# Fitting a nanobody to a BrnT family toxin

A protein surface that mixes aromatic rings with acidic side chains poses two problems at once. The rings favor close, nonpolar company, while the carboxylates are costly to cover unless they receive hydrogen bonds or a countercharge. The target here, a BrnT family toxin from an Acidobacteriota bacterium, presents such a surface to a 122-residue nanobody.

Target sequence: MFRWDESKREKVIAEHGVDFAGIEDVFDDPFGVYYDDFNHSGEEMRYAVIGKTARYGLVILIFSAQGEEIRFITARRAEKWMVKKYERQRKRY

Starting nanobody: QVQLVESGGGLVQAGASLRLSCAASGSVSDSPLDLMGWYRQAPGKQRELVAAISAARGNTNYADSVKGRFTISRDRAKNMVYLQMNSLKPEDTAVYYCNFQEFSPGIRTHSWGQGTQVTVSS

Backbone model:
């Protein structure tokens, strides 16, 4: 299911003001925008979602998916360009 | 590949209720990232979200125009999604489509039913 490293959770709160435990609902957004995150190695594929959360509004979450396990890697509030991408996709539905 | 079949549409008077059903079959993903929902399209308008429900959490989202009147629900064991529509208004007249969003790594794909007509007369 949804998992994360607790020490990483604490770092992301300190650095970005976003708690992993408060953004699981990002996946409930039917207008979420998804990407492959190819910034690196070929070992484990990472993905990004830009989506709405109740607590923080629009966020970006970097995660990995293996079977039914979704591991949160990092998260922060969406930047202006991400908001624009989200709004463009929403208009298509 | 998921196949979706809607039922329960019809012609009713304003104030009536209808219950739409959507049966999912085929290679149904069981990812916690999956979303199921109902969209509608009236003549000359863009398709719009009516309601959605998440596979993992069962959380719901509703269009503002239907909040308090419509309820989405899921029967996971039967692979069914329902839309209970109460207090129907003429502006609810549309073709209603069942939708299933699957996460394949890197891609969120949509499957759609053929639609069911709901007509609400004043």
């Amino acid at each position: 299911m949804f998992r994360w490293d607790e020490s990483k959770r604490e770092k992301v709160i300190a650095e970005h003001g976003v708690d992993f435990a408060g953004i699981e609902d990002v996946f409930d957004d039917p207008f979420g925008v998804y990407y492959d995150d190819f910034n690196h190695s070929g070992e484990e594929m990472r993905y990004a979602v830009i989506g709405k959360t109740a607590r923080y509004g629009l966020v970006i979450l970097i995660f990995s998916a293996q079977g039914e396990e979704i591991r949160f890697i990092t998260a922060r509030r969406a930047e202006k360009w991400m908001v624009k991408k989200y709004e463009r996709q929403r208009k298509r539905y | 590949q998921v196949q979706l079949v809607e039922s329960g549409g019809g012609l009713v008077q304003a104030g009536a209720s209808l219950r739409l059903s959507c049966a999912a079959s085929g290679s149904v993903s069981d990812s916690p990232l999956d979303l199921m929902g109902w969209y509608r399209q009236a003549p000359g308008k863009q398709r719009e979200l009516v309601a959605a429900i998440s596979a993992a959490r069962g959380n719901t989202n509703y269009a503002d125009s239907v909040k308090g009147r419509f309820t989405i629900s899921r029967d996971r064991a039967k692979n069914m999604v329902y839309l209970q529509m109460n207090s129907l208004k003429p502006e609810d007249t549309a073709v209603y489509y069942c939708n299933f969003q699957e996460f394949s790594p890197g891609i969120r794909t949509h499957s759609w039913g053929q639609g069911t007509q709901v007509t609400v007369s004043s």

Nothing was measured in a laboratory: all structures were modelled, and every outcome was judged from a computed interface score. Numbering is sequential along each chain, with no antibody scheme applied. Target residues are always identified as such; all others belong to the nanobody, whose binding loops are CDR1, CDR2 and CDR3. Each trial made one substitution in the best design so far and was compared with that design.

## 1. Glutamate in place of Gly106

With glutamate in place of Gly106 in CDR3, predicted affinity was essentially unchanged. The glycine had only grazed target Asp36 and Tyr47, and the glutamate made no lasting contact. Its charge apparently found nothing to engage, and the starting design was retained.

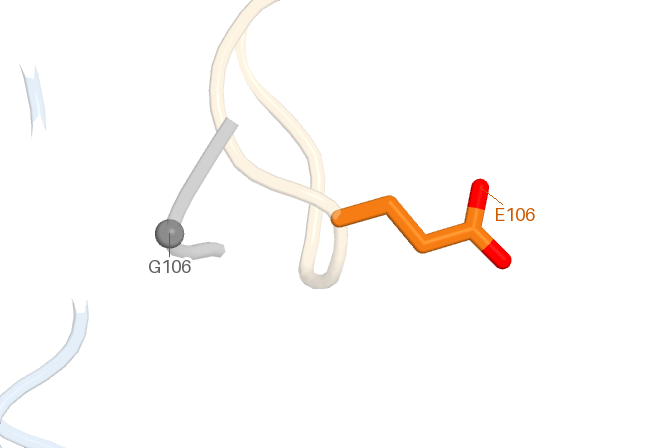
Glutamate (new side chains are orange) in place of Gly106 (old ones are gray), with the old binder laid onto the new pose and no target residue (blue) near enough to be drawn. Only one of the repeated predictions is pictured each time, with dashes for its possible hydrogen bonds; the text follows the consensus of the predictions, so the two can differ.

## 2. Tryptophan in place of Leu35

Tryptophan in place of Leu35 in CDR1 sent computed binding sharply down. The leucine had rested against target Asp28 and Pro30, whereas the variant could not be placed on the target with confidence. A double ring probably needed more room than this spot offered, so leucine stayed.

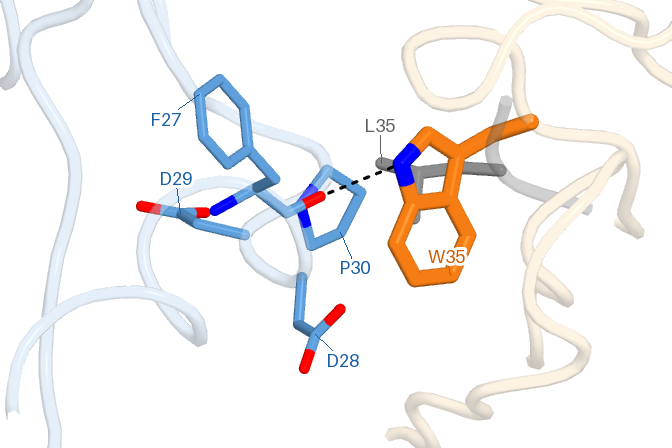
Tryptophan in place of Leu35, with target Phe27, Asp28, Asp29 and Pro30.

## 3. Tryptophan in place of Gln101

The design with tryptophan in place of Gln101 in CDR3 was predicted to bind worse. The glutamine had formed a hydrogen bond to the backbone of target Pro30. Tryptophan instead lay against target Pro30 and Phe31, while the nanobody's Pro32 reached target Phe2. The added nonpolar contact seemingly did not repay the lost hydrogen bond, and the substitution was dropped.

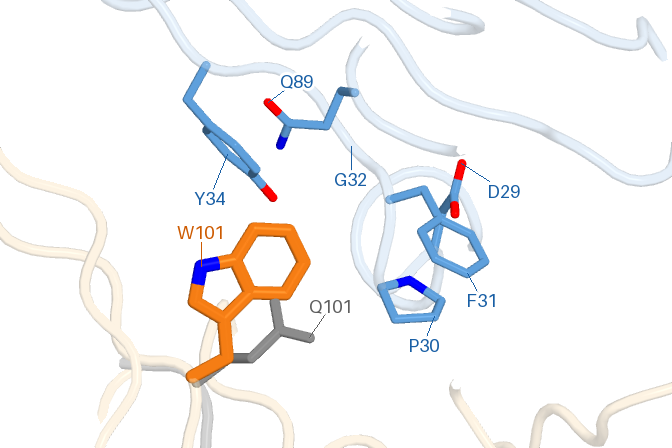
Tryptophan in place of Gln101, with target residues including Pro30, Phe31 and Tyr34.

## 4. Valine in place of Arg108

The modelled interface deteriorated with valine in place of Arg108 in CDR3. Arginine had both leaned on target Tyr34 and hydrogen-bonded to it; valine kept only the packing. Elsewhere, Pro32 met target Ile70, but Gln101 lost its bond to the backbone of target Pro30. A long side chain with a hydrogen-bonding tip appeared to suit this position, and arginine remained.

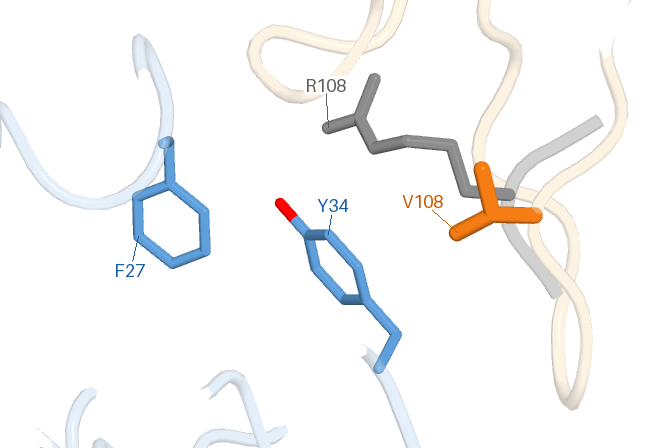
Valine in place of Arg108, with target Phe27 and Tyr34.

## 5. Leucine in place of Ala52

Leucine in place of Ala52 in CDR2 was far inferior by the score. Alanine's methyl group had sat against target Pro30, and with leucine no reliable binding pose emerged. The gap next to the proline ring was probably too narrow for three more carbons, so alanine was kept.

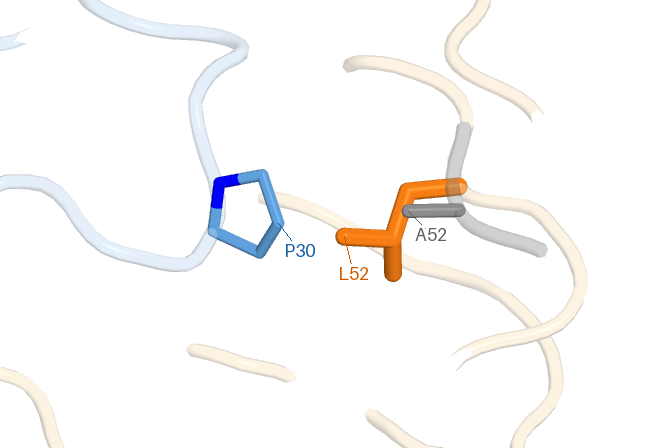
Leucine in place of Ala52, with target Pro30.

## 6. Glutamate in place of Arg108

Predicted affinity decreased steeply with glutamate in place of Arg108 in CDR3. Where arginine had packed and hydrogen-bonded against target Tyr34, the variant gave no trustworthy complex to inspect. Reversing the charge may have been especially costly on an already acidic surface. The substitution was not carried forward.

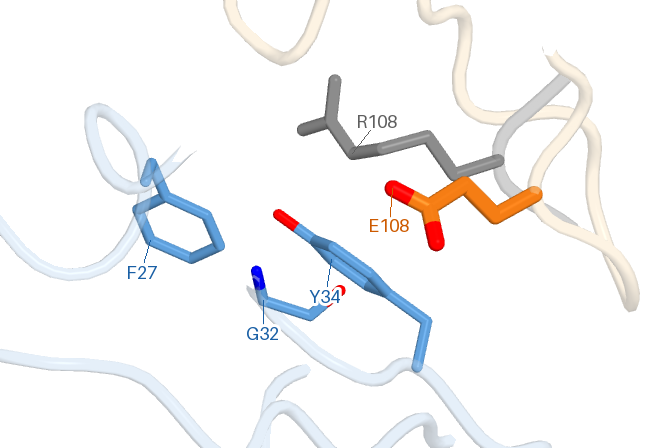
Glutamate in place of Arg108, with target Phe27, Gly32 and Tyr34.

## 7. Isoleucine in place of His110

Isoleucine in place of His110 in CDR3 left computed binding about level. Histidine had lain against target Tyr93 and formed a hydrogen bond with it, while isoleucine scarcely reached that ring. The contact evidently counted for little, a reminder that a modelled hydrogen bond can be dispensable. With nothing gained, histidine stayed.

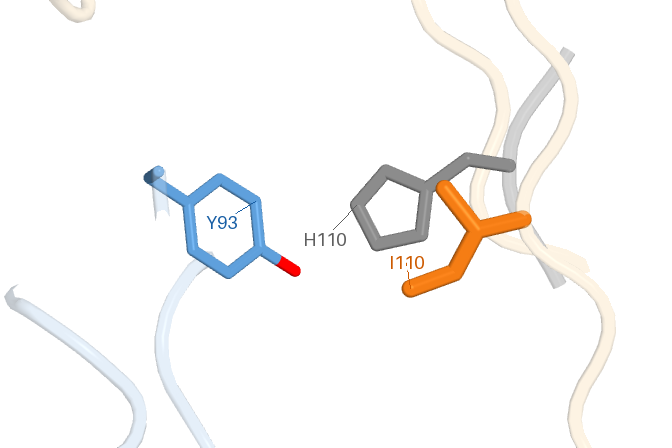
Isoleucine in place of His110, with target Tyr93.

## 8. Proline in place of Leu33

With proline in place of Leu33 in CDR1, the nanobody was predicted to bind worse. Leucine had nestled among target Phe27, Phe63 and Ile70; the shorter proline missed target Phe63. Pro32 gained contact with target Phe2 and Asn61 with target Pro30, while His110 lost its hydrogen bond to target Tyr93. Proline probably filled the hydrophobic patch less well and may also have constrained the loop. Leucine was retained.

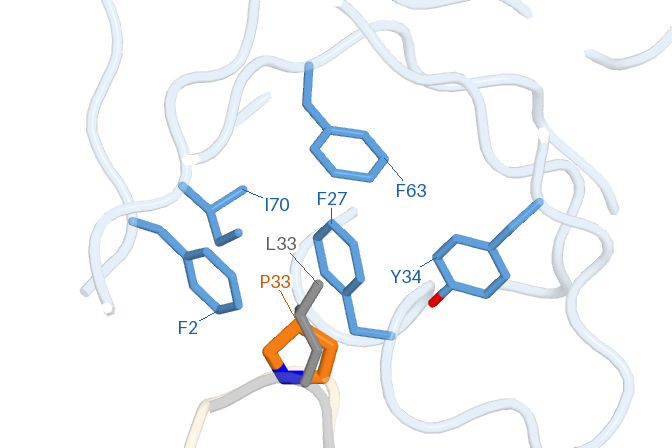
Proline in place of Leu33, with target Phe2, Phe27, Tyr34, Phe63 and Ile70.

## 9. Tyrosine in place of Asp30

Tyrosine in place of Asp30 in CDR1 increased predicted affinity. Neither side chain held a steady contact with the target. Elsewhere, Gln101 began to pack against target Pro30, and Ser54 lost its hydrogen bond to target Asp28. These contacts do not clearly explain the gain, though removing a negative charge or reshaping the loop might have helped. The Tyr30 variant became the best design so far.

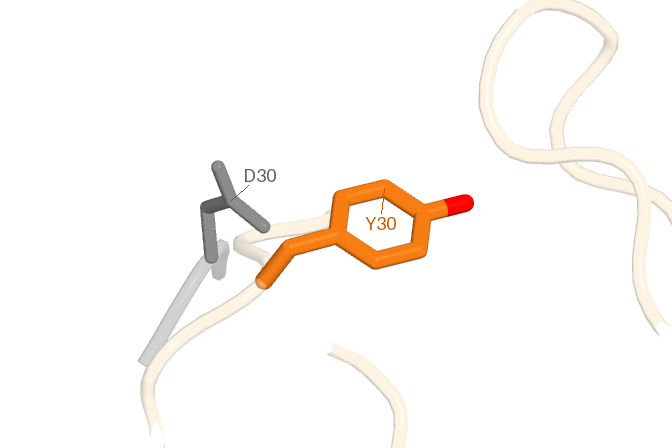
Tyrosine in place of Asp30, with no target residue close enough to be drawn.

## 10. Valine in place of Ile107

On the Tyr30 design, valine in place of Ile107 in CDR3 made no appreciable difference to the score. Isoleucine had just brushed target Tyr34, and valine, one carbon smaller, had no persistent contact. There was apparently little to lose, and the best design so far stood.

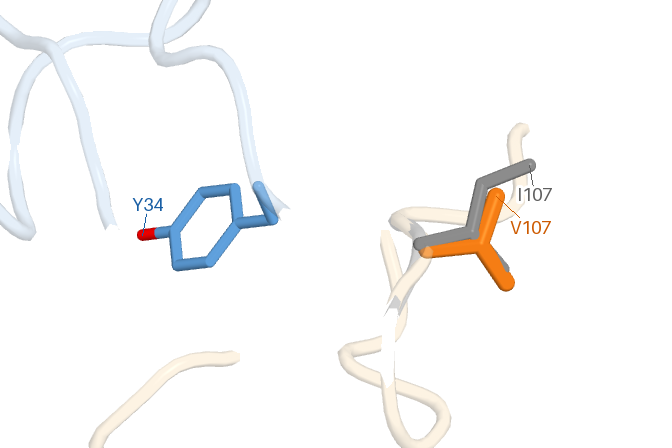
Valine in place of Ile107, with target Tyr34.

## 11. Tyrosine in place of Arg108

Computed binding went down with tyrosine in place of Arg108 in CDR3. Like valine, tyrosine packed against target Tyr34 without reproducing arginine's hydrogen bond, despite having a hydroxyl group. Together, the substitutions here suggested that arginine's hydrogen-bond geometry, its positive charge or both mattered beyond bulk. Arginine was kept.

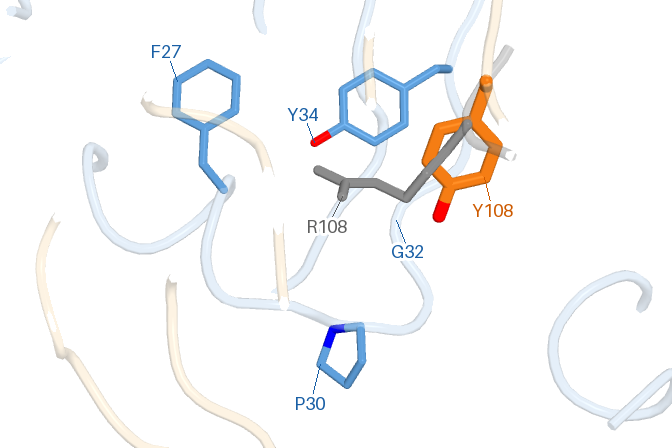
Tyrosine in place of Arg108, with target Phe27, Pro30, Gly32 and Tyr34.

## 12. Histidine in place of Arg57

The design with histidine in place of Arg57 in CDR2 was predicted to bind much worse. Arginine had lain along target Phe2 and formed a salt bridge with target Asp28. Histidine lost the bridge and made only glancing contact with the ring. Being shorter and mostly uncharged at neutral pH, it probably could do neither job, and it was discarded.

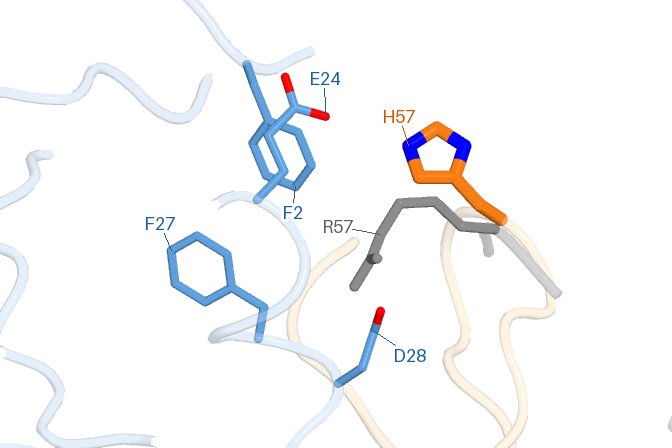
Histidine in place of Arg57, with target Phe2, Glu24, Phe27 and Asp28.

## 13. Tyrosine in place of Arg57

With tyrosine in place of Arg57 in CDR2, the modelled interface deteriorated severely. Tyrosine preserved the packing on target Phe2 and added a hydrogen bond to the backbone of target Met1, but the salt bridge to target Asp28 was gone. That pointed to the charge pair as arginine's main contribution, and arginine stayed.

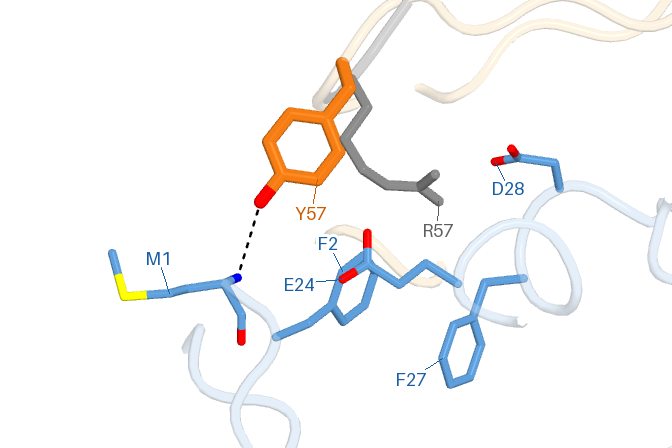
Tyrosine in place of Arg57, with target Met1, Phe2, Glu24, Phe27 and Asp28.

## 14. Tyrosine in place of Phe103

Tyrosine in place of Phe103 in CDR3 was predicted to bind about as well. Phenylalanine had sat among target Tyr34, Tyr47 and Phe63, whereas tyrosine touched target Tyr34 and Ile70. Other contacts shifted too: Leu33 traded target Phe63 for target Phe2, which Arg57 released, while framework Tyr39 reached target Phe31 and Pro105 reached target Ala65. Gains and losses seem to have cancelled, and phenylalanine was retained.

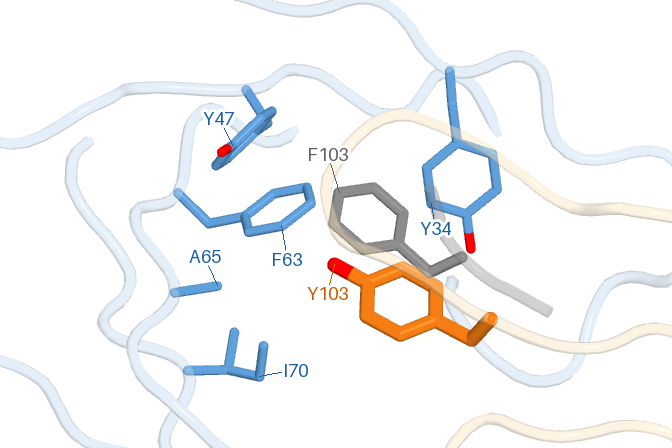
Tyrosine in place of Phe103, with target Tyr34, Tyr47, Phe63, Ala65 and Ile70.

## 15. Asparagine in place of Ser54

The modelled interface improved with asparagine in place of Ser54 in CDR2. In the Tyr30 design, serine only skimmed target Asp28; asparagine formed a hydrogen bond to it. Arg57 also gained contact with target Glu24, while Pro32 lost contact with target Glu68. The longer amide plausibly bridged a distance that serine's hydroxyl no longer covered. The design carrying Tyr30 and Asn54 became the best design so far.

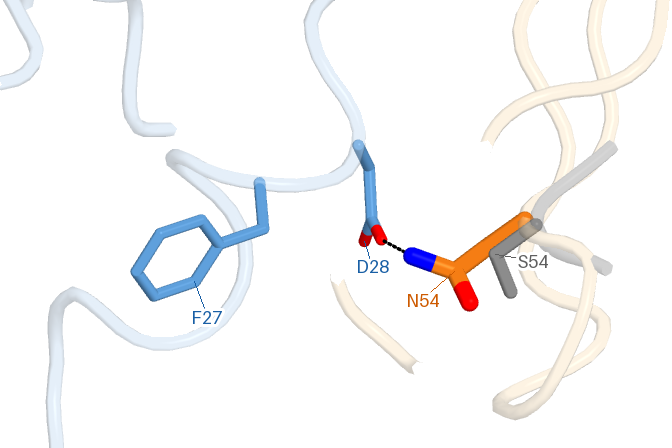
Asparagine in place of Ser54, with target Phe27 and Asp28.

## 16. Aspartate in place of Pro32

Aspartate in place of Pro32 in CDR1 caused a large decrease in predicted affinity. Proline had rested on target Phe2 and Ile70. Aspartate still touched target Phe2 and hydrogen-bonded to the backbone of target Met1, but lost target Ile70. A carboxylate was probably a poor match for these nonpolar neighbors, and the loop may have missed proline's rigidity. Proline remained.

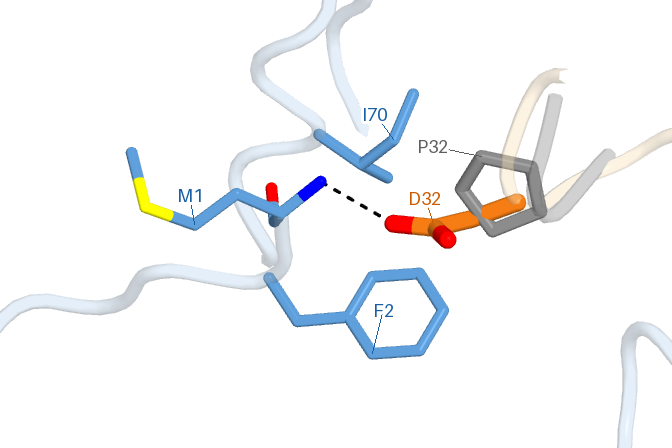
Aspartate in place of Pro32, with target Met1, Phe2 and Ile70.

## 17. Leucine in place of Asn59

The variant with leucine in place of Asn59 in CDR2 was inferior by the score. Both side chains lay against target Asp28, but with leucine present, Arg57 lost a salt bridge it had been making to target Glu24. A nonpolar group beside the carboxylate may have unsettled the surrounding polar network, so asparagine was kept.

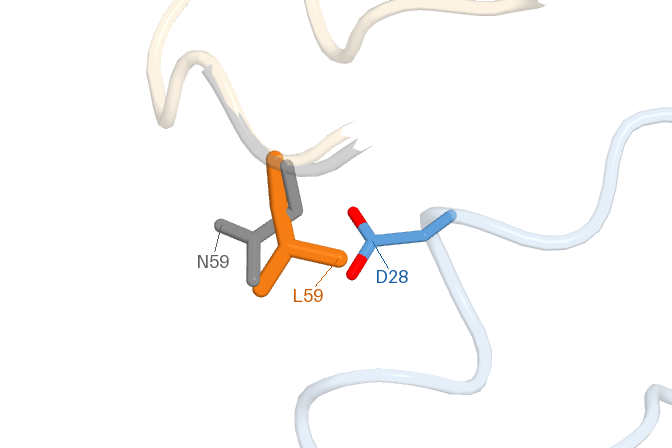
Leucine in place of Asn59, with target Asp28.

## 18. Tryptophan in place of Arg57

Computed binding fell heavily with tryptophan in place of Arg57 in CDR2. In this design, arginine packed against target Phe2 and Glu24 and formed salt bridges with both target Glu24 and Asp28. Tryptophan kept only the contact with target Phe2. As with tyrosine, a ring apparently could not stand in for the charge, and the substitution was dropped.

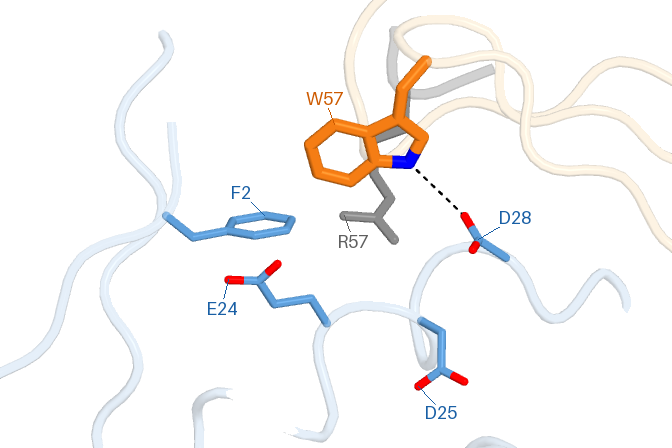
Tryptophan in place of Arg57, with target Phe2, Glu24, Asp25 and Asp28.

## 19. Histidine in place of Arg57

Histidine in place of Arg57 in CDR2, now alongside Asn54, was predicted to bind worse, though by a smaller margin than in trial 12. It hardly touched target Phe2 and replaced neither salt bridge, to target Glu24 or Asp28. Its contacts do not explain the milder penalty. Arginine was retained.

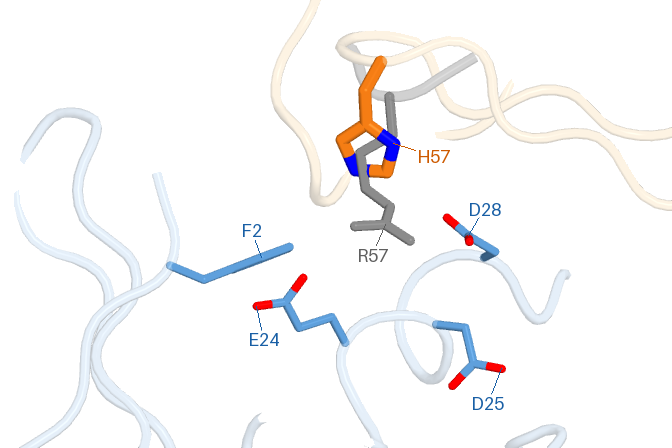
Histidine in place of Arg57, with target Phe2, Glu24, Asp25 and Asp28.

## The final design

The best design overall carried two substitutions, tyrosine in place of Asp30 and asparagine in place of Ser54. It was predicted to bind far better than the starting nanobody, and its interface was modelled with confidence.

Final nanobody: QVQLVESGGGLVQAGASLRLSCAASGSVSYSPLDLMGWYRQAPGKQRELVAAINAARGNTNYADSVKGRFTISRDRAKNMVYLQMNSLKPEDTAVYYCNFQEFSPGIRTHSWGQGTQVTVSS

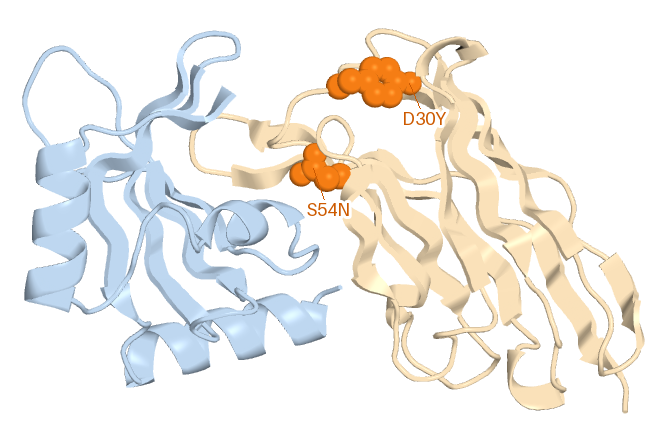
The whole final complex, with the target in pale blue, the nanobody in pale orange and the side chains that differ from the start as orange spheres.

## What this target wants from a binder

At target Glu24 and Asp28, the predictions favored a long cation with polar neighbors. Arg57 bridged both carboxylates, Asn54 hydrogen-bonded to target Asp28, and Asn59 lay beside it. Aromatic rings at binder position 57 and leucine at 59 lowered predicted affinity.

Around target Pro30, they favored a close fit from Leu35 and Ala52, with Gln101 supplying a backbone hydrogen bond. Larger side chains fared worse at all three positions. Framework Leu49 also covered this loop, but was never varied.

On the target's hydrophobic patch, they favored nonpolar partners: Pro32 against target Phe2 and Ile70, and Leu33 reaching target Phe27, Phe63 and Ile70. Aspartate at binder position 32 and proline at 33 were unfavorable, while either phenylalanine or tyrosine served at 103. Beside target Tyr34, Arg108 outscored every replacement tried, glutamate most of all.

Binder positions 106, 107 and 110 each tolerated the one substitution tested. Tyrosine was preferred to aspartate at binder position 30 without any steady contact of its own, so the predictions also favored looking beyond the residues that touch the target.